Designing a small binder for a bacterial XRE family regulator

An arginine sits on a loop of the target, carrying a long, positively charged side chain between neighboring helices. The protein it belongs to is a bacterial transcriptional regulator of the XRE family, and the binder is a helical miniprotein of 94 residues. All structures and outcomes here are computed rather than measured, so each verdict on binding is a prediction drawn from a modeled interface.

Target sequence: MITPAQIRAARGLLRWSQKDLSKKSGVSLRAVNRVESEECDPRMSTLKALEYTLEQAGVVFINEEHKVGVYLRSTGQLF

Starting binder: SEEEERRILKRLKRLAIRYVRRGNAEGTLRVTRRLLRMADDDDEADEALEDVWKEIDRRDPAFPARYFGALQNPGEEEEVDIDEEEEEEEEEEQ

Here is the predicted structure of the unmutated complex.
């Protein structure tokens, strides 16, 4: 499950404001604000919508036992 | 005025859910964009968006991809004519 910190980082990678995320996810600006500020426990459906939107924009979330992070997908091969 | 806004909200939610259930991503987008504008200061509108998203999540995977893809690459936004769109959807049910 993605975290508020991962969402903030993902927005940063995409150079999106919270308003941009709201418009692109269909999640209200208030809900985006509350999730990122950690004022309350977010609903699972809200987190899924945000995750889906950020993934569609090219973000990959990593939430494993020993590795947590976010990155943007690349279309090129690494050497 | 508040009573009228509540009636509009309920109609928009019903219409959006019908669009989702019929696979109409464009209709869903039109209605949810209006709901999104209402949700800035309206907890009930925010809750309605949540319910619509639950319906989207229940669809086959192609539908969420179309809907969220359109949200990320929006064309010209159009206003919802609730009376006209409800009339069209009701006729389909008949």
């Amino acid at each position: 499950m993605i975290t508020p910190a991962q969402i903030r980082a993902a927005r940063g990678l995409l150079r999106w404001s919270q308003k941009d995320l709201s418009k692109k996810s269909g999640v209200s600006l208030r809900a985006v604000n509350r999730v990122e500020s950690e004022e309350c426990d977010p609903r699972m459906s809200t987190l899924k919508a945000l995750e889906y939107t950020l993934e569609q924009a090219g973000v990959v979330f990593i939430n494993e036992e020993h590795k947590v992070g976010v990155y943007l997908r690349s279309t090129g091969q690494l050497f | 005025s508040e009573e009228e806004e509540r009636r509009i909200l309920k109609r928009l939610k019903r219409l959006a859910i019908r669009y989702v259930r019929r696979g109409n991503a464009e209709g869903t987008l039109r209605v949810t964009r209006r709901l999104l504008r209402m949700a800035d200061d309206d907890d009930e509108a925010d809750e309605a968006l949540e319910d619509v998203w639950k319906e989207i999540d229940r669809r086959d995977p192609a539908f969420p991809a179309r809907y969220f893809g359109a949200l990320q690459n929006p064309g010209e936004e159009e206003e919802v004519d609730i009376d006209e769109e409800e009339e069209e959807e009701e006729e389909e049910e008949q």

Each design mutates the incumbent, the best binder so far, and is compared with it. The starting binder, which the modeling cannot place reliably on the target, is the first incumbent.

1. What does Leu71Phe, in the binder's fourth helix, do? It reduces predicted binding. An aromatic ring replaces a branched hydrocarbon side chain, but neither version has a trustworthy position on the target, so no contacts can explain the drop. Leu71 stays.

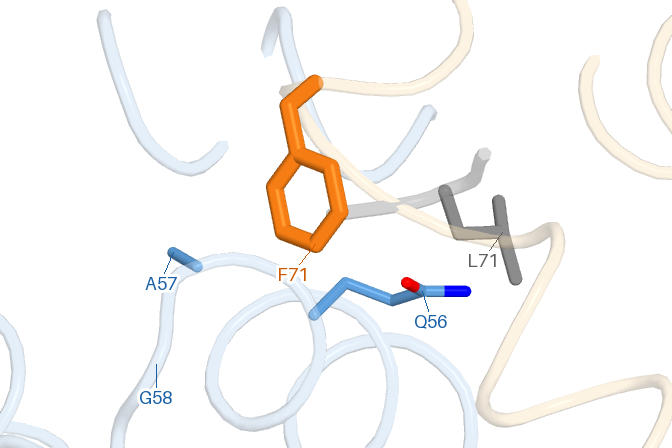
Leu71Phe near target Gln56, Ala57 and Gly58, with the old binder laid onto the new pose; in the close-ups the old side chain is gray, the new one orange and the target's residues blue. Each close-up shows one of several predicted models, with close polar atoms joined by dashes; the text counts only contacts that most of the models share.

2. How does Glu47Leu, in the binder's third helix, fare? It scores below the incumbent. The mutation trades a negative charge for a hydrophobic group, but the binder's placement is uncertain both before and after, leaving the cause open. Glu47 is retained.

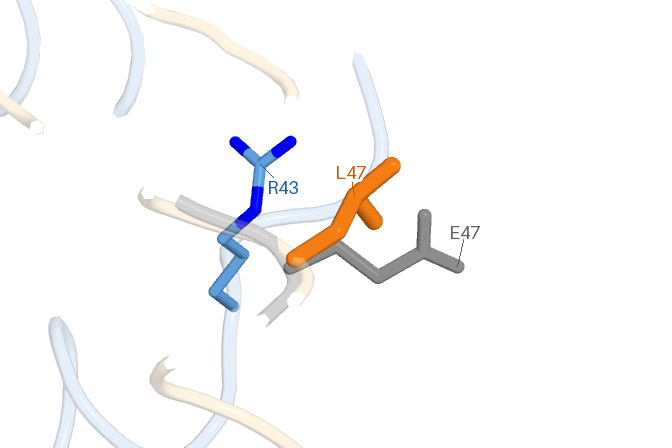
Glu47Leu near target Arg43, with the old binder laid onto the new pose.

3. What follows from Asp42Ser, in the loop before the binder's third helix? Predicted binding is improved, and the binder now takes a credible position on the target. Ser42 itself makes no consistent contact, so the benefit is presumably indirect. Serine may suit the start of the helix, or it may ease repulsion in a run of acidic residues. This design becomes the incumbent.

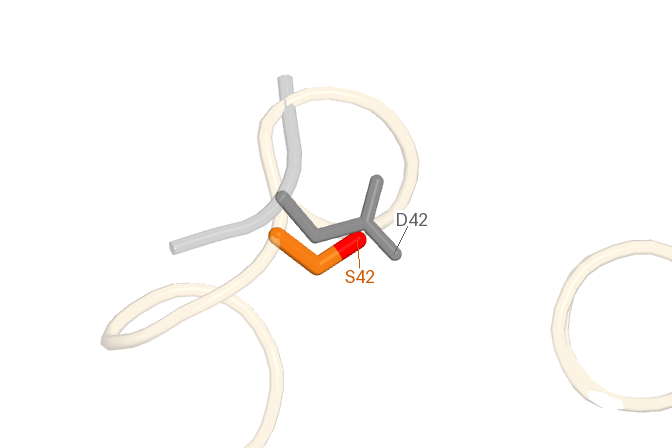
Asp42Ser, with the old binder laid onto the new pose and no target residue close enough to be drawn.

4. What happens with Asp46Tyr, in the binder's third helix? Predicted binding is sharply reduced. Asp46 hydrogen bonds to the backbone of target Leu29 and Arg30, and it also lies against Arg30 and forms a salt bridge with it. With tyrosine, the binder has no dependable placement. A small carboxylate probably fits this spot at the start of a target helix in a way that a large neutral ring cannot. Asp46 stays.

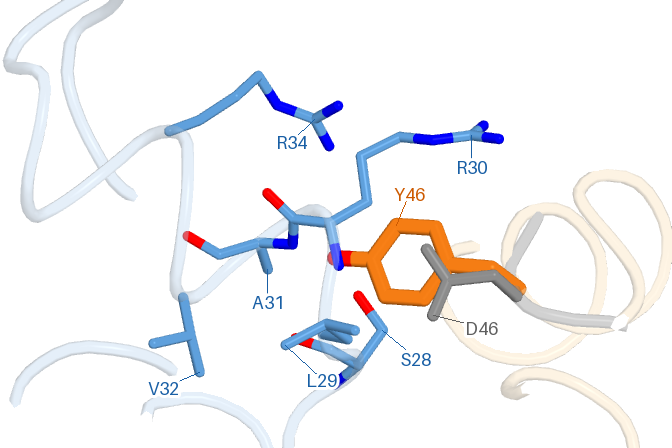
Asp46Tyr near target Ser28, Leu29, Arg30 and Arg34, with the variant laid onto the earlier design's pose.

5. What about Asp57Thr, further along the same helix? The mutation is predicted to be harmful. Asp57 rests against target Arg43 and Ser45 and hydrogen bonds to both the side chain and backbone of Ser45. The threonine version cannot be positioned with confidence. Threonine may give up those bonds while offering too little surface in return, and its branching near the backbone is a poor fit for helices. The incumbent stands.

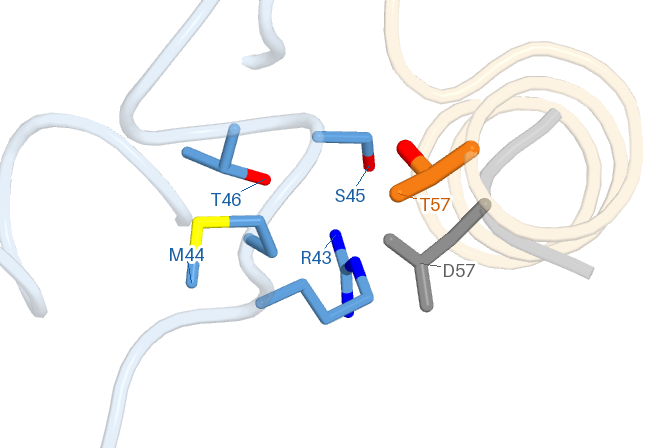
Asp57Thr near target Arg43, Ser45 and Thr46, with the variant laid onto the earlier design's pose.

6. How do Glu50Trp and Phe68Ile, in the binder's third and fourth helices, perform together? They score far below the incumbent. Glu50 hydrogen bonds to target Ser28 and the backbone of Ala31 and forms a salt bridge with Arg34, while Phe68 lies against target Ala49 and Tyr52. The double mutant has no reliable binding position. Either a bulky ring in a polar spot or a shorter side chain in a hydrophobic one could be responsible, and neither mutation is kept.

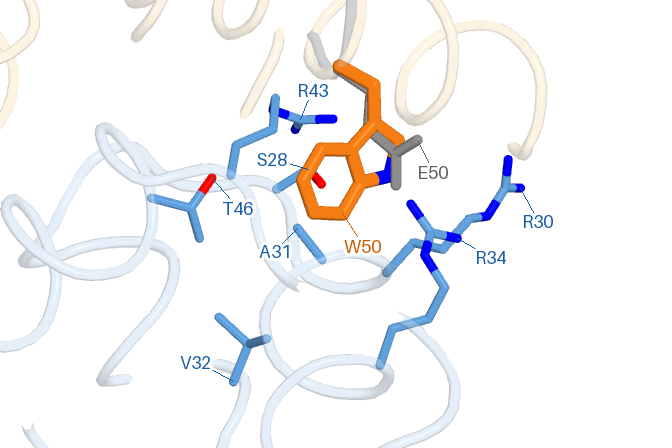
Glu50Trp near target Ser28, Ala31, Arg34 and Arg43, with the variant laid onto the earlier design's pose.

7. What comes of pairing Trp53Arg with Asp57Phe, both in the binder's third helix? Predicted binding is greatly improved. Like the tryptophan, Arg53 hydrogen bonds to the backbone of target Gly26 and touches Val27, Ser45 and Ala49, though it no longer presses against Gly26. Phe57 gives up the aspartate's hydrogen bonds and Arg43 contact and instead covers target Ser45, Lys48 and Ala49, where alanine and the hydrocarbon stem of lysine plausibly suit a ring.

The whole binder shifts as well. Its Leu36 meets target Ser28, and its Glu50 now lies against Arg43 and hydrogen bonds to Thr46. Salt bridges are lost from binder Asp40 to target Lys19 and Lys23, and from binder Asp46 to target Arg30. The gain cannot be assigned to either mutation alone, and both enter the incumbent.

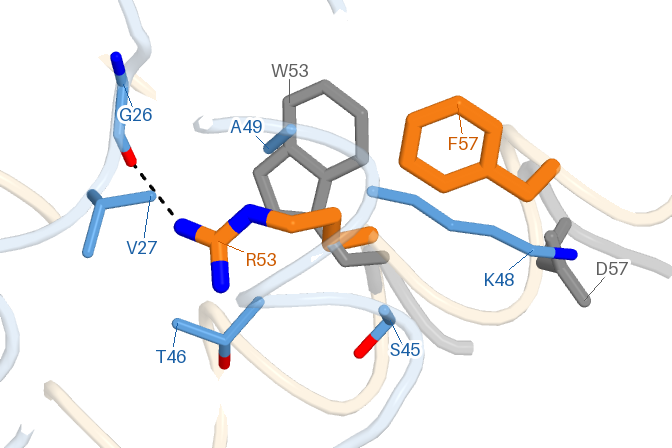
Trp53Arg and Asp57Phe near target Gly26, Val27, Ser45, Lys48 and Ala49, with the old binder laid onto the new pose.

8. What does Arg53Glu do at that same binder position? It is predicted to be very harmful. Arg53 bonds to the backbone of target Gly26 and reaches across Val27, Ser45 and Ala49, whereas the glutamate version has no settled placement. Tryptophan and arginine are both large and can donate a hydrogen bond to a backbone carbonyl. Glutamate is shorter and cannot, which may explain the loss. Arg53 remains.

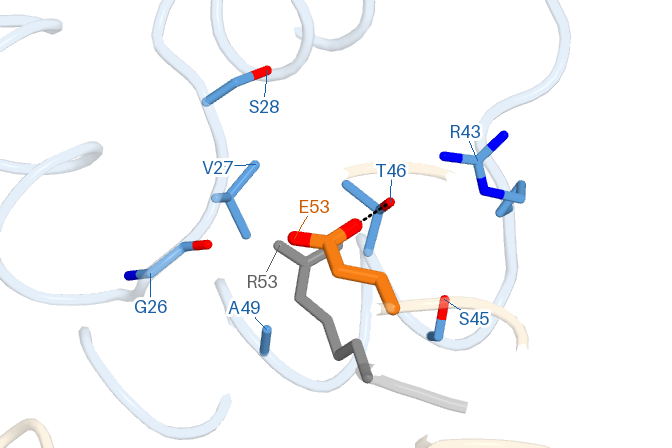
Arg53Glu near target Gly26, Val27, Ser45 and Ala49.

9. How does Leu49Ile, a swap between isomers in the binder's third helix, turn out? It scores far below the incumbent. Leu49 only grazes target Gly26 and Ser28, and Ile49 grazes just Gly26. So small a change in contacts does not explain so large a drop, although isoleucine's branching might disturb the helix or the binder's own packing. Leu49 is kept.

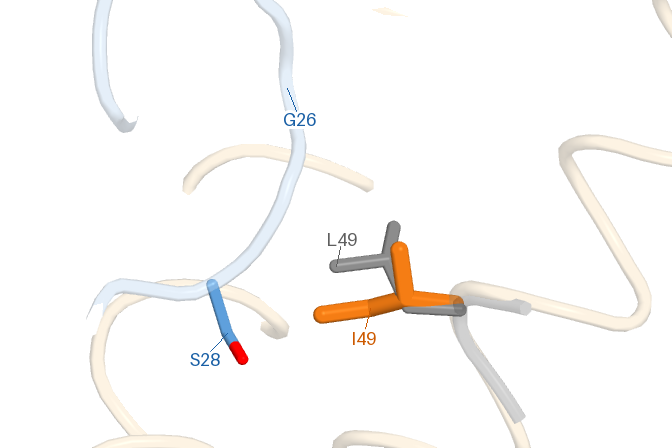
Leu49Ile near target Gly26 and Ser28.

10. What is the effect of Asp46Phe together with Gln72Glu, in the binder's third and fourth helices? Predicted binding is heavily reduced. In the incumbent, Asp46 hydrogen bonds to target Ser28, and Gln72 to the backbone of target Lys24. With both mutated, the modeling finds no convincing complex. The result echoes the ring at position 46 in design 4, but glutamate also lacks glutamine's hydrogen bond donor, so either could be at fault. Both are discarded.

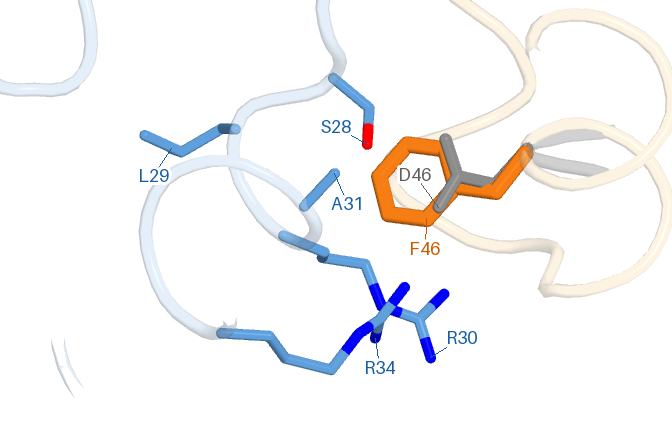
Asp46Phe near target Ser28, Arg30 and Arg34, with the variant laid onto the earlier design's pose.

11. Where does Glu50Arg, in the binder's third helix, lead? The mutation is predicted to be strongly harmful. Glu50 lies along target Arg43 and hydrogen bonds to Ser45 and Thr46. Arg50 still touches Arg43, but it loses those bonds and brings positive charge close to target Arg34 and Arg43. Binder Asp51 also loses its salt bridge to Arg43, while binder Arg53 gains a hydrogen bond to Thr46. Charge repulsion is a likely cause of the drop, and Glu50 stays.

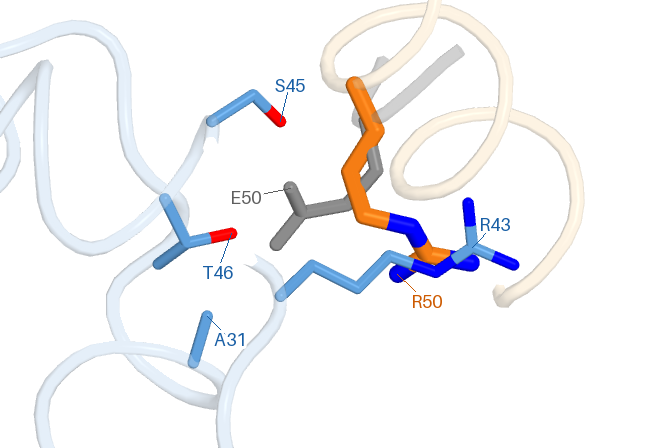
Glu50Arg near target Arg43, Ser45 and Thr46.

12. What does Phe68Met, in the binder's fourth helix, bring? It scores above the incumbent. Met68 keeps the phenylalanine's contacts with target Ala49 and Tyr52 and also reaches Ser25, although binder Arg53 loses touch with Ala49. A flexible hydrophobic chain may follow this surface better than a rigid ring does. Met68 is carried forward.

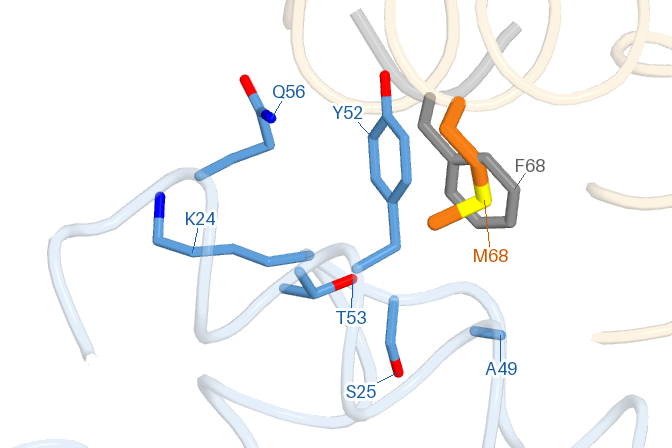
Phe68Met near target Ser25, Ala49 and Tyr52.

13. How does Lys54Asp, in the binder's third helix, compare? It is predicted to be helpful. Lys54 merely brushes target Arg43 and Ser45, whereas Asp54 forms a salt bridge with Arg43 and a hydrogen bond with Ser45. Binder Arg53 also gains a hydrogen bond to target Thr46. Replacing a like charge beside Arg43 with an opposite one probably accounts for the benefit, and Asp54 joins the incumbent.

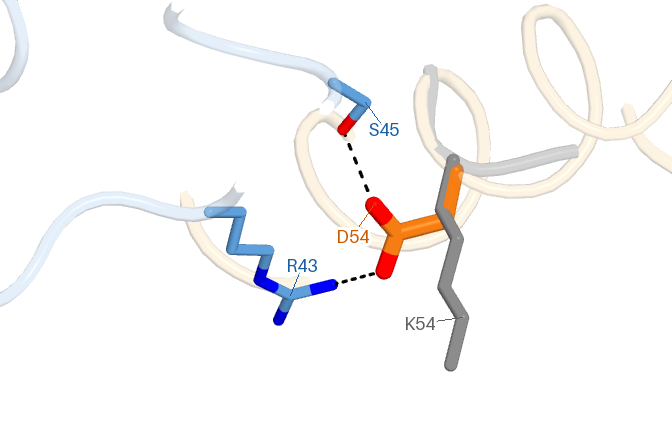
Lys54Asp near target Arg43 and Ser45.

14. What results from Met68Trp, in the binder's fourth helix? Predicted binding is reduced. Trp68 keeps contact with target Tyr52 and adds a hydrogen bond to Thr53, but it loses methionine's contacts with Ser25 and Ala49. Hydrogen bonds also disappear from binder Gln72 to target Thr53, and the backbone bond between binder Asp40 and target Arg30 goes too. The larger ring seems to fit less closely here, so Met68 remains.

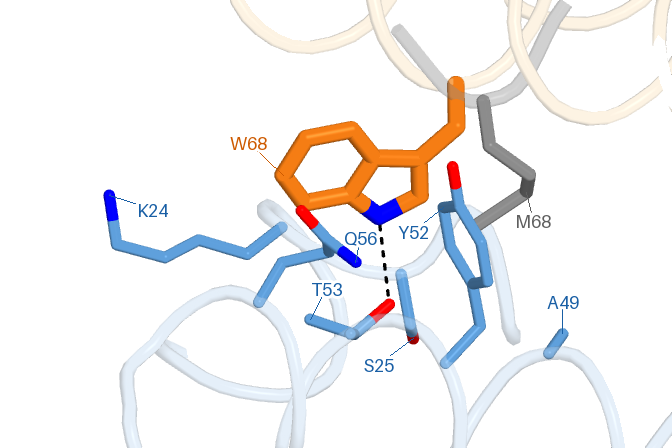
Met68Trp near target Ser25, Ala49, Tyr52 and Thr53.

15. And what of Leu71Gln, in the same helix? Predicted binding is essentially unchanged. Leu71 rests against target Ser25. Gln71 keeps that contact, extends to Gly26 and hydrogen bonds to the backbone of Lys23, while binder Gln72 gains a backbone hydrogen bond with target Lys24. These additions bring no clear benefit, perhaps because the new bonds only replace bonds to water. The incumbent keeps Leu71.

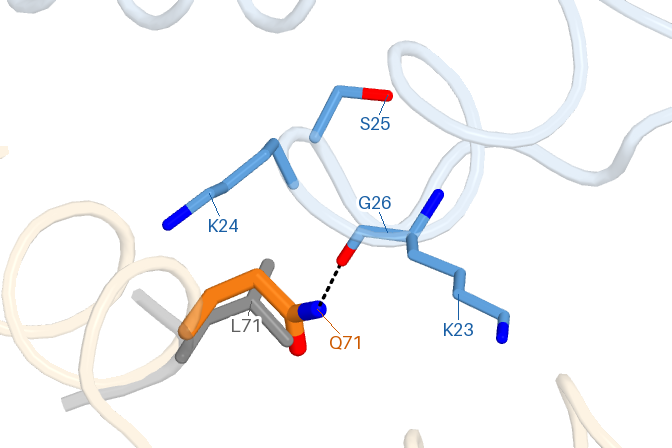
Leu71Gln near target Lys23, Lys24, Ser25 and Gly26.

16. How do Asp54Ala and Phe57Thr, both in the binder's third helix, fare together? The pair scores far below the incumbent. Ala54 loses the salt bridge to target Arg43 and the hydrogen bond to Ser45, and only skims those residues. Thr57 still meets Ser45 but no longer covers Lys48 and Ala49. Elsewhere, binder Arg53 and Gln72 lose their hydrogen bonds to target Thr46 and Thr53, and binder Leu71 leaves Ser25. Lost charge pairing and lost packing may both contribute, but their shares are unknown. Neither mutation is kept.

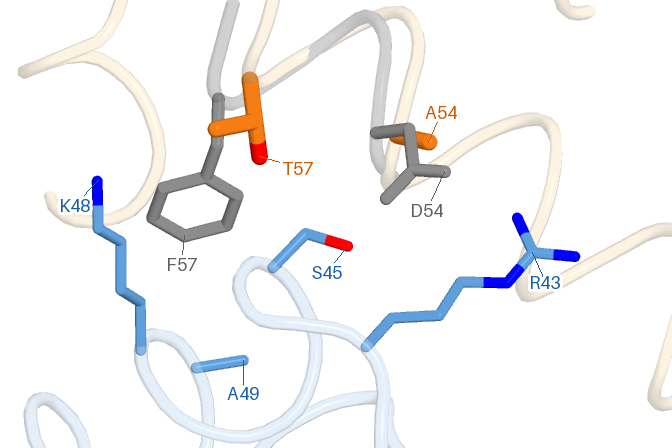
Asp54Ala and Phe57Thr near target Arg43, Ser45, Lys48 and Ala49.

The best binder overall is design 13, which carries Asp42Ser, Trp53Arg, Lys54Asp, Asp57Phe and Phe68Met. Its predicted binding is far above that of the start, and its interface is modeled with confidence.

Final binder: SEEEERRILKRLKRLAIRYVRRGNAEGTLRVTRRLLRMADDSDEADEALEDVRDEIFRRDPAFPARYMGALQNPGEEEEVDIDEEEEEEEEEEQ

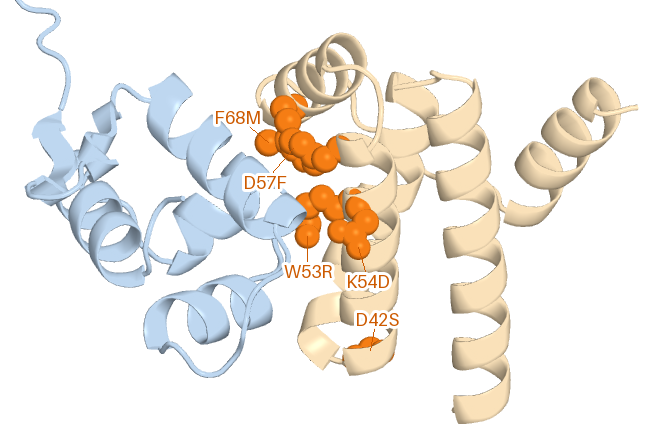
The whole final complex, with the target pale blue, the binder pale orange and the side chains that differ from the start as orange spheres.

What does this target want from a binder? The predictions favor acidic side chains along the binder's third helix, facing the target's arginines. Binder Glu47, Asp51 and Asp54 form salt bridges with target Arg43, and Glu50 lies against it while hydrogen bonding to Thr46. Binder Asp43 pairs with target Arg30, and Asp46 with Arg34 and Ser28. Beside this acidic strip, the predictions favor a long hydrogen bond donor at binder position 53, where arginine reaches the backbone of target Gly26 and also bonds to Thr46.

Hydrophobic packing completes the modeled interface. Binder Phe57 covers target Ser45, Lys48 and Ala49, though its benefit is only seen alongside another mutation. At position 68, flexible methionine is favored over phenylalanine or tryptophan against target Ser25, Ala49 and Tyr52. Binder Leu36, Leu71 and Gln72 add contacts around the edges, and position 71 accepts glutamine about as well as leucine. Away from the contacts, serine is favored over aspartate at binder position 42.

The predictions argue against positive charge at binder positions 50 and 54, an aromatic ring at 46, glutamate at 53, threonine at 57 and isoleucine at 49.